# Nanobody side chains at the surface of a Rieske domain

The surface covered by this nanobody is a patch of strands and neighboring loops, where aromatic and aliphatic side chains sit among acidic and other polar ones. It belongs to a Rieske domain-containing protein from Candidatus Marsarchaeota group 2. All structures and outcomes here were computed, not measured, with each effect judged by comparing predicted interfaces.

Target sequence: MLTWVRLCSLRELEDGKPKGFNVRGRDLVALRVGSMVYVCDRWCTHEQGDMGMGWVEGTVITCPDHGSQFDLAKGGKNVLGPDGEPAGSVADLHVFDVRVEGAEVNVDI

Starting nanobody: QVQLVETGGGLVQPGGSLRLSCTASGFTVRDKTMTWYRQAPGKQRELVAVIFKGSGFTNYTDSVRGRFTISRDNTKNMVYLQMNSLKPEDTAVYYCNVYGSDSWGQGTQVTVSS

Modelled complex:
Amino acid sequence: MLTWVRLCSLRELEDGKPKGFNVRGRDLVALRVGSMVYVCDRWCTHEQGDMGMGWVEGTVITCPDHGSQFDLAKGGKNVLGPDGEPAGSVADLHVFDVRVEGAEVNVDI
Amino acid sequence: QVQLVETGGGLVQPGGSLRLSCTASGFTVRDKTMTWYRQAPGKQRELVAVIFKGSGFTNYTDSVRGRFTISRDNTKNMVYLQMNSLKPEDTAVYYCNVYGSDSWGQGTQVTVSS
């Protein structure tokens, strides 16, 4: 049995702008970068800052609370910790498998 | 009511310095992630500098790193942007805001020109 669920239409995603979703009770954030779509957990692994309100430089999303950064193209790897702490100082942000079929974005949750 | 007023802009020669001020009321600047953005004519508004809530950790866009310094005075409830080694490319209207707010003030014009 597949665990894939529809997240949104591709047209709902503005390039470079994270957007929050709730799917089957799970809070997620989607980010479109060019032809790629990334999906991650919404809540920062440090103290649950809202990554849907984060800003993006390339595939790196920054939590607005304390500046933790995660590279979504590298599996959500913590590349800068809170308040300038070294990479890896908090857990990586969970990144989900994504399938874009036509104009539909599906996620494996 | 939340209000942010930007001041300190002006005309300056390349290589010069300016200090922008942001006076906040209706909230405590320490409790919010505070930002400076800028917008040049015909361009999208861009983030320049951020000071994170609580600790006051700061970060900058690459084009200003080493030249600009964001700071805050929690007792006066103000945020500052010290701009050194100014270049013509820094010409823009500068805005102070709470991160994530869509509510923008008038900003303060910075013009770097010989």

Numbering runs sequentially along each chain rather than following an antibody scheme. Each variant was built on the best design up to that point, called the current lead, and compared with it. The starting nanobody had no reliably modelled position on the target.

## 1. V50Y

With V50Y in CDR2, the nanobody was predicted to bind more weakly. Tyrosine offers a ring and a hydroxyl that valine lacks, but neither version docked convincingly, so there were no dependable contacts to explain the drop. The starting design remained the lead.

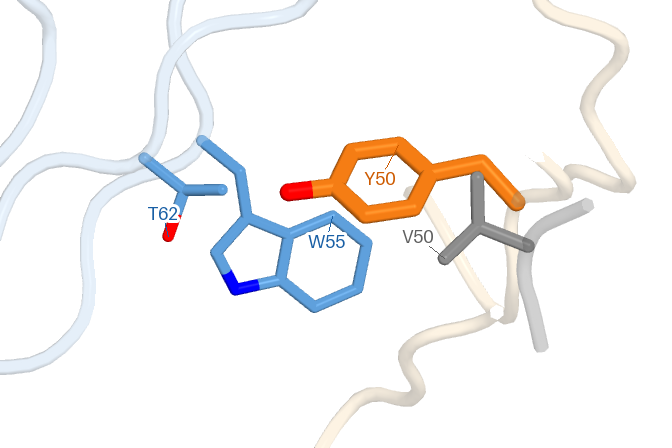
V50Y near target Trp55 and Thr62, with the old side chain in gray, the new one in orange and target residues in blue. Each close-up shows one of several predicted models, with close polar atoms joined by dashes; the text counts only contacts that most of the models share.

## 2. Y99Q

The CDR3 swap Y99Q gave tighter predicted binding, and a credible pose appeared. Binder Gln99 hydrogen-bonded to the backbone of target Met53 and rested against target Trp55 and Pro64. A slim, flexible side chain ending in an amide may suit this spot because it can lie along the rings while reaching a polar partner. This variant became the current lead.

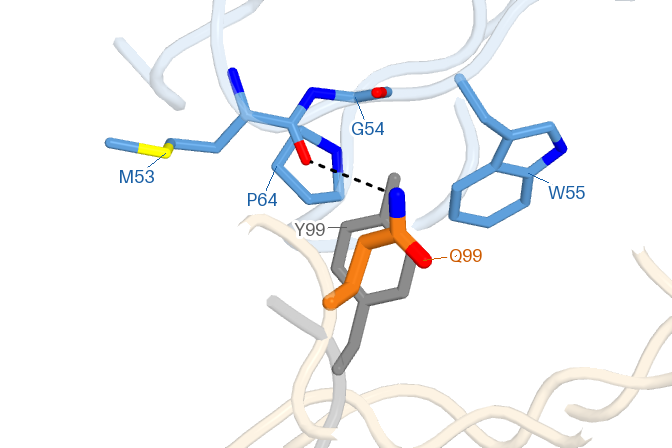
Y99Q with target Met53, Gly54, Trp55 and Pro64.

## 3. Q99W

Predicted binding weakened with Q99W. Binder Trp99 kept the backbone hydrogen bond and the contacts with target Trp55 and Pro64, and also leaned on target Met53 and Gly54. Elsewhere, binder Ser55 met target Asp83 and binder Phe57 met target Leu80.

However, binder Phe52 lost touch with target Trp55, and binder Asp62 came close to the like-charged target Glu57. The bulky indole may have shifted the interface at a cost that outweighed the added contact. Gln99 stayed.

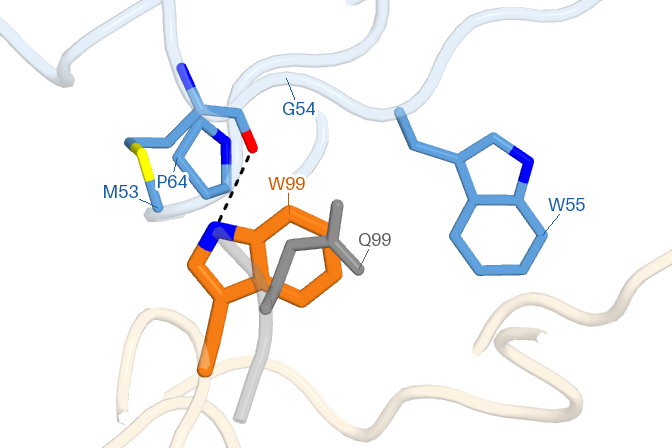
Q99W with target Met53, Gly54, Trp55 and Pro64.

## 4. F52I

F52I, in CDR2, left predicted binding about the same. Binder Phe52 had lain against target Trp55, Pro64, His66 and Gly67, whereas Ile52 made no consistent contact and the nanobody adopted a different pose. A similar outcome can therefore hide a changed binding arrangement. The lead was unchanged.

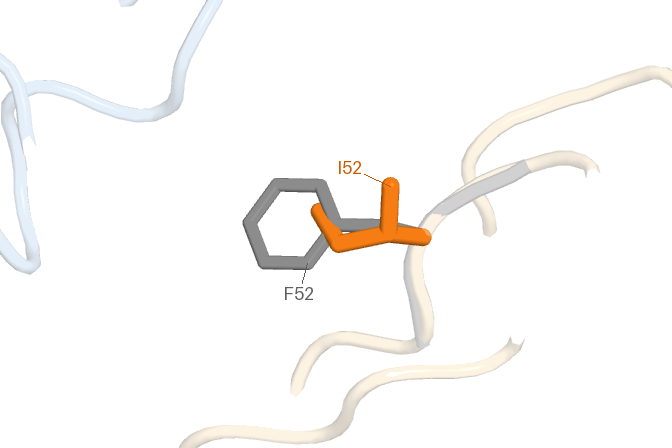
F52I, with the old binder laid onto the new pose and no target residue close enough to draw.

## 5. V50Y/F52I

Combining V50Y and F52I made no appreciable difference to predicted binding. Binder Tyr50 touched target Trp55, as valine had, and added a hydrogen bond to target Gln69. Binder Ile52 retained only target His66 from the phenylalanine's neighbors, and the salt bridge between binder Lys53 and target Asp65 disappeared. Gains and losses plausibly cancelled, and neither swap was carried forward.

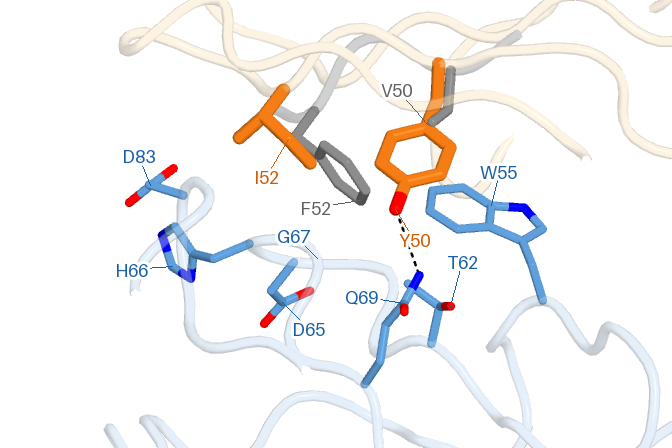
V50Y/F52I among target residues including Trp55, Asp65, His66 and Gln69.

## 6. F52I/Q99F

The F52I/Q99F variant was predicted to bind much more weakly, and its pose became unreliable. It gave up both the ring at binder position 52 and the amide at position 99, where glutamine had bonded to the target Met53 backbone. Since F52I alone was neutral on this lead, suspicion fell on Phe99 or on the combination. Both swaps were dropped.

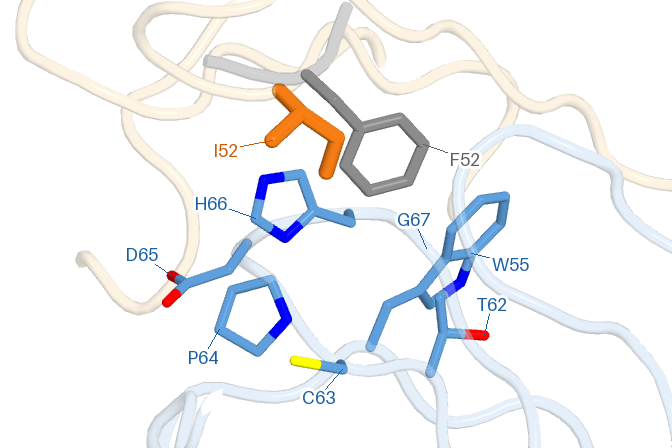
The F52I swap with target residues including Trp55, Pro64, His66 and Gly67.

## 7. T33S/V50Y

T33S in CDR1, together with V50Y, was predicted to tighten binding. Binder Ser33 preserved threonine's hydrogen bond to the backbone of target Pro64 and also nestled against target Trp55. Binder Tyr50 kept the Trp55 contact, extended to target Thr62 and hydrogen-bonded to target Glu57.

Around them, binder Tyr37 reached target Trp55, binder Leu47 reached target Glu57 and binder Phe52 reached target Thr62, although binder Gln99 lost its bond to the target Met53 backbone. Removing threonine's methyl group may have let the surface settle in a way that accommodated tyrosine. T33S was never tried alone, and V50Y had not helped in earlier settings, so the credit belonged to the pair. It became the current lead.

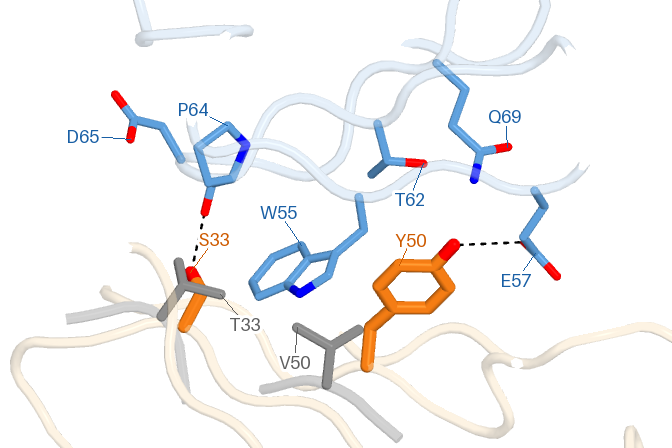
T33S/V50Y with target residues including Trp55, Glu57, Thr62 and Pro64.

## 8. N59V

Weaker binding was predicted for N59V in CDR2. Binder Asn59 only grazed target Gln69 and Leu80, and valine did the same, so the contacts did not explain the loss. The lead kept its asparagine.

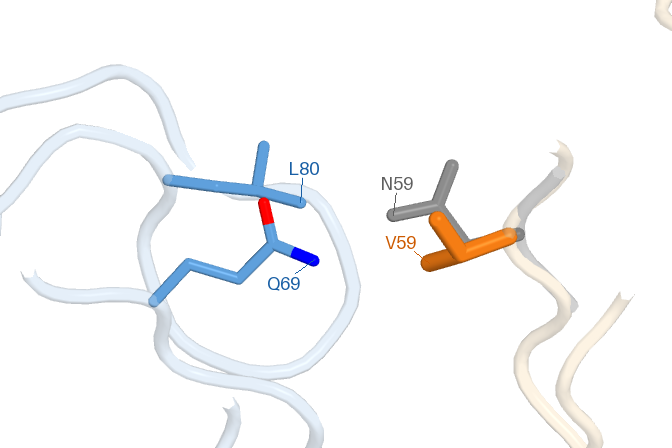
N59V beside target Gln69 and Leu80.

## 9. S55E/F57L

Two CDR2 swaps, S55E/F57L, made predicted binding far weaker and left no trustworthy pose. In the lead, binder Ser55 hydrogen-bonded to target Asp83, while binder Phe57 covered target Asp83 and Gly84. Glutamate would bring a negative charge toward that aspartate, and leucine lacks a flat face to lay against the loop. Either could have contributed, and neither was kept.

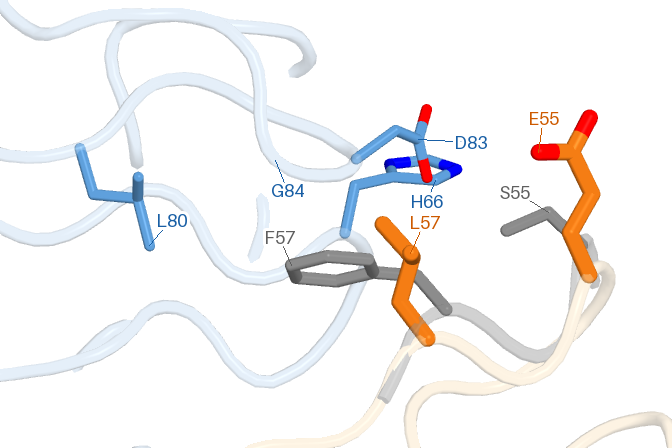
S55E/F57L with target His66, Leu80, Asp83 and Gly84.

## 10. T35Y/F57Y

For T35Y/F57Y, predicted binding fell sharply, and the nanobody could no longer be placed with confidence. Binder Thr35, in CDR1, had sat against target Trp55, where a much larger tyrosine might not fit. The other swap added a hydroxyl to the binder ring lying on target Asp83 and Gly84. Their effects could not be separated, and the lead stood.

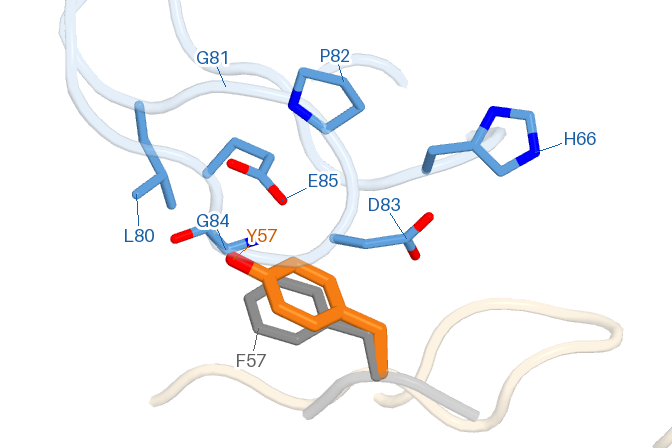
F57Y, with the variant laid onto the earlier design's pose, near target residues including Leu80, Asp83 and Gly84.

## 11. F57L/N97K

F57L/N97K was also predicted to bind far more weakly, with no dependable pose. It removed the binder ring from target Asp83 and Gly84 and put a long, charged lysine at CDR3 position 97, where asparagine had only brushed target Trp55. Both variants carrying Leu57 had now fared badly, which hinted that the ring mattered, though each included a second swap. The pair was discarded.

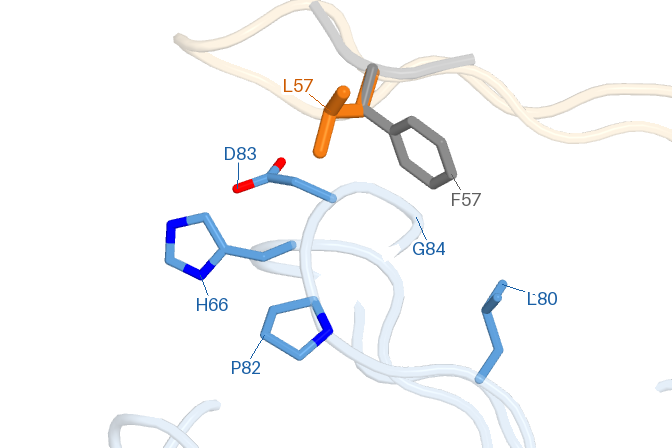
F57L, with the variant laid onto the earlier design's pose, near target residues including Leu80, Asp83 and Gly84.

## 12. F57Y/Q99F

A large loss of predicted binding followed F57Y/Q99F, and the docking became uncertain. Binder Phe57 had been lying on target Asp83 and Gly84, and binder Gln99 on target Trp55 and Pro64. Each replacement had already appeared in another much weaker pair, so neither could be singled out. The result was consistent with aromatic rings being a poor fit at position 99. The lead did not change.

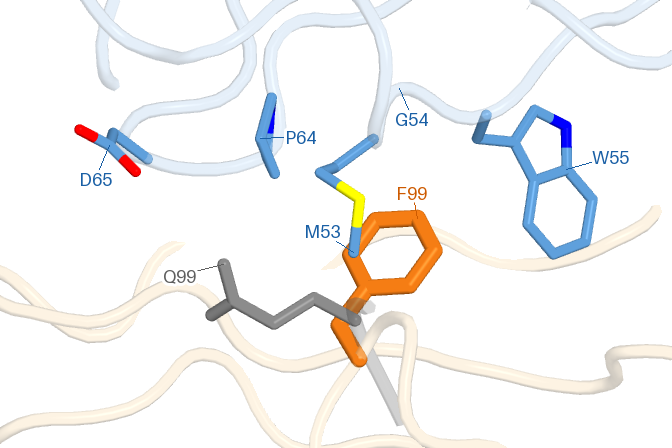
The Q99F swap with target Met53, Gly54, Trp55, Pro64 and Asp65.

## 13. Y50F/N59G

With Y50F/N59G, the nanobody was predicted to bind much more weakly and lost its well-defined pose. Phenylalanine retained the ring that had met target Trp55 and Thr62, but lacked the hydroxyl for bonding to target Glu57. Glycine removed the light contact with target Gln69 and Leu80 and may have loosened the binder backbone. Because N59V had also hurt, the missing hydroxyl could not take all the blame. Neither swap was retained.

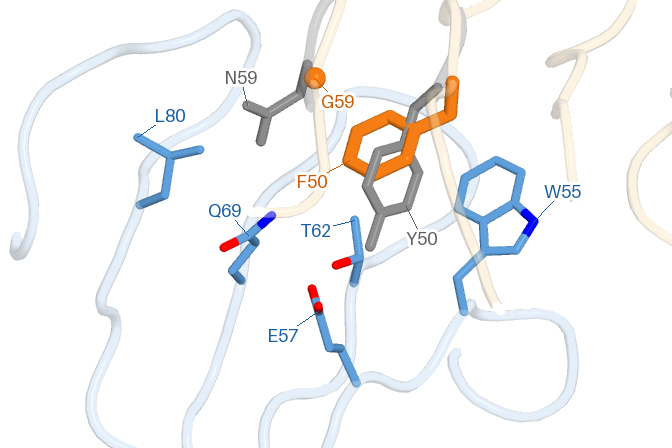
Y50F/N59G with target Trp55, Glu57, Thr62, Gln69 and Leu80.

## 14. Y50H/F52P

Y50H/F52P weakened predicted binding greatly, leaving no convincing placement. Histidine is shorter than binder Tyr50 and might not span the distance to target Glu57. Proline replaced a ring that had touched target Trp55, Thr62, Pro64, His66 and Gly67, and its constrained backbone could have distorted CDR2. The current lead was kept.

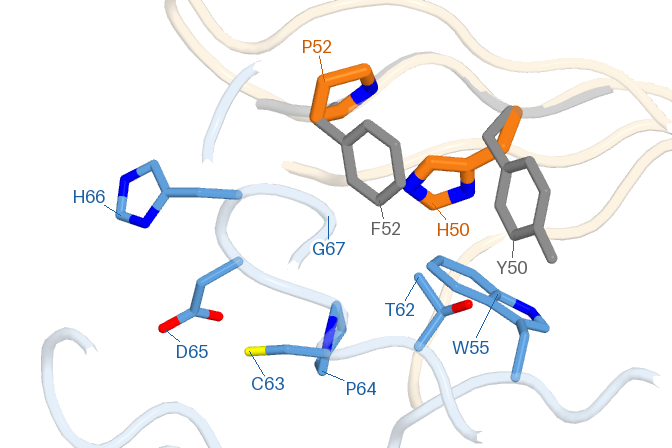
Y50H/F52P, with the variant laid onto the earlier design's pose, near target residues including Trp55, Thr62, Pro64 and His66.

## 15. V98I

The CDR3 swap V98I was predicted to bind far more weakly, and no reliable pose remained. Binder Val98 had made only glancing contact with target Trp55, which did not account for so large an effect. The extra carbon may have disturbed the nanobody's own packing or the shape of CDR3. Valine stayed.

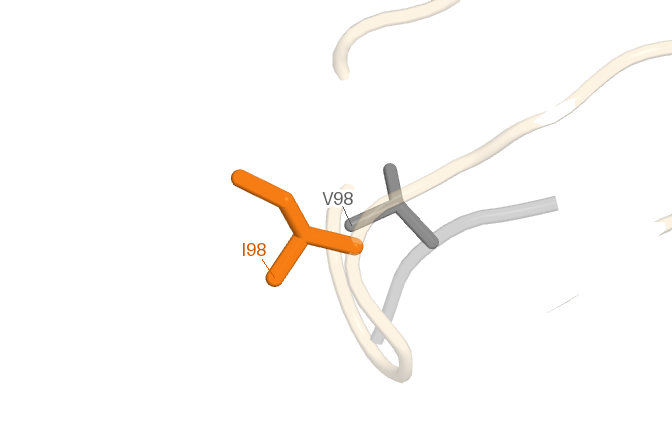
V98I, with no target residue close enough to draw.

## 16. F52I/D102V

Pairing F52I with the CDR3 swap D102V produced tighter predicted binding. Binder Ile52 held on to target Trp55, His66 and Gly67 but let go of Thr62 and Pro64. Binder Asp102 had formed a salt bridge with target Lys17, whereas Val102 merely skimmed target Met53.

Meanwhile, binder Tyr50 moved its hydrogen bond from target Glu57 to Gln69, binder Gln99 gained one to target Asp65, and binder Tyr37 and Leu47 came away from target Trp55. The benefit may have come from this reseating, since both swapped positions gave up contacts. Neither swap was tested alone on this lead, and both were carried forward.

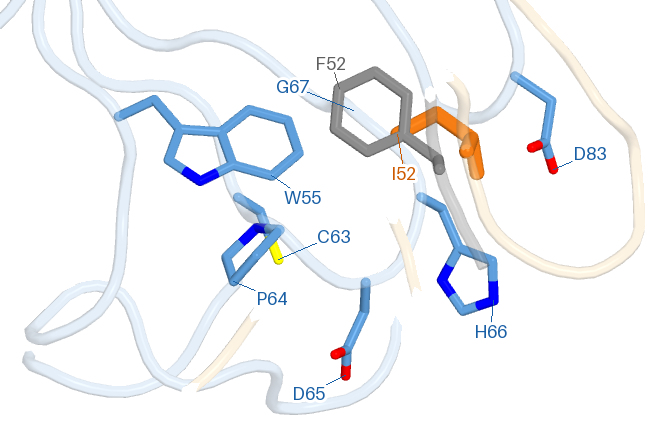
The F52I swap with target residues including Trp55, Pro64, His66 and Gly67.

## What this target wants from a binder

The best design overall was variant 16, carrying T33S/V50Y/F52I/Y99Q/D102V. It had a confidently modelled interface and was predicted to bind far more tightly than the start.

Final nanobody: QVQLVETGGGLVQPGGSLRLSCTASGFTVRDKSMTWYRQAPGKQRELVAYIIKGSGFTNYTDSVRGRFTISRDNTKNMVYLQMNSLKPEDTAVYYCNVQGSVSWGQGTQVTVSS

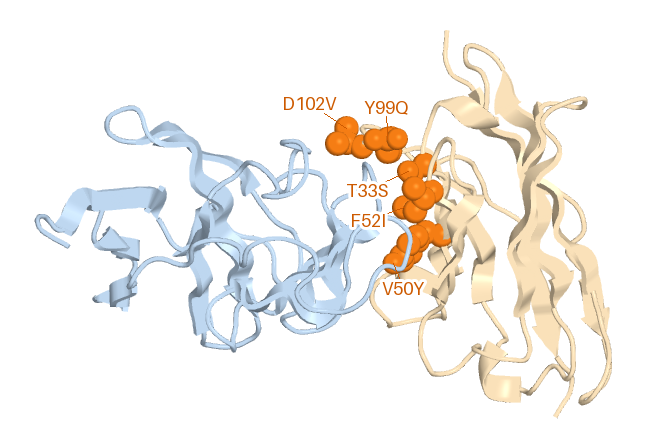
The final complex, with the target in pale blue, the binder in pale orange and side chains that differ from the start as orange spheres.

The predictions favored surrounding target Trp55 with a mix of small and larger side chains. Binder Ser33 and Thr35 supplied the small ones, with Ser33 also bonding to the target Pro64 backbone. Binder Tyr50 provided a ring against target Trp55 and Thr62 and a hydroxyl for target Gln69, though it helped only in combination. Binder position 52 accepted hydrophobic isoleucine or phenylalanine beside target His66 and Gly67.

The target's acidic residues were met by polar or positive partners: binder Lys53 and Gln99 at Asp65, binder Ser55 at Asp83, and framework Thr61 at Glu57, which framework Leu47 also touched. Binder Phe57 covered target Leu80, Asp83 and Gly84, and every pair that replaced it fared much worse.

The predictions argued against aromatic residues at binder position 99 and against N59V and V98I, despite the scant target contact at those two sites. On the weaker evidence of paired swaps, they also disfavored negative charge near target Asp83, bulk at binder position 35, lysine at 97, proline at 52 and replacing the tyrosine at 50 once it was established.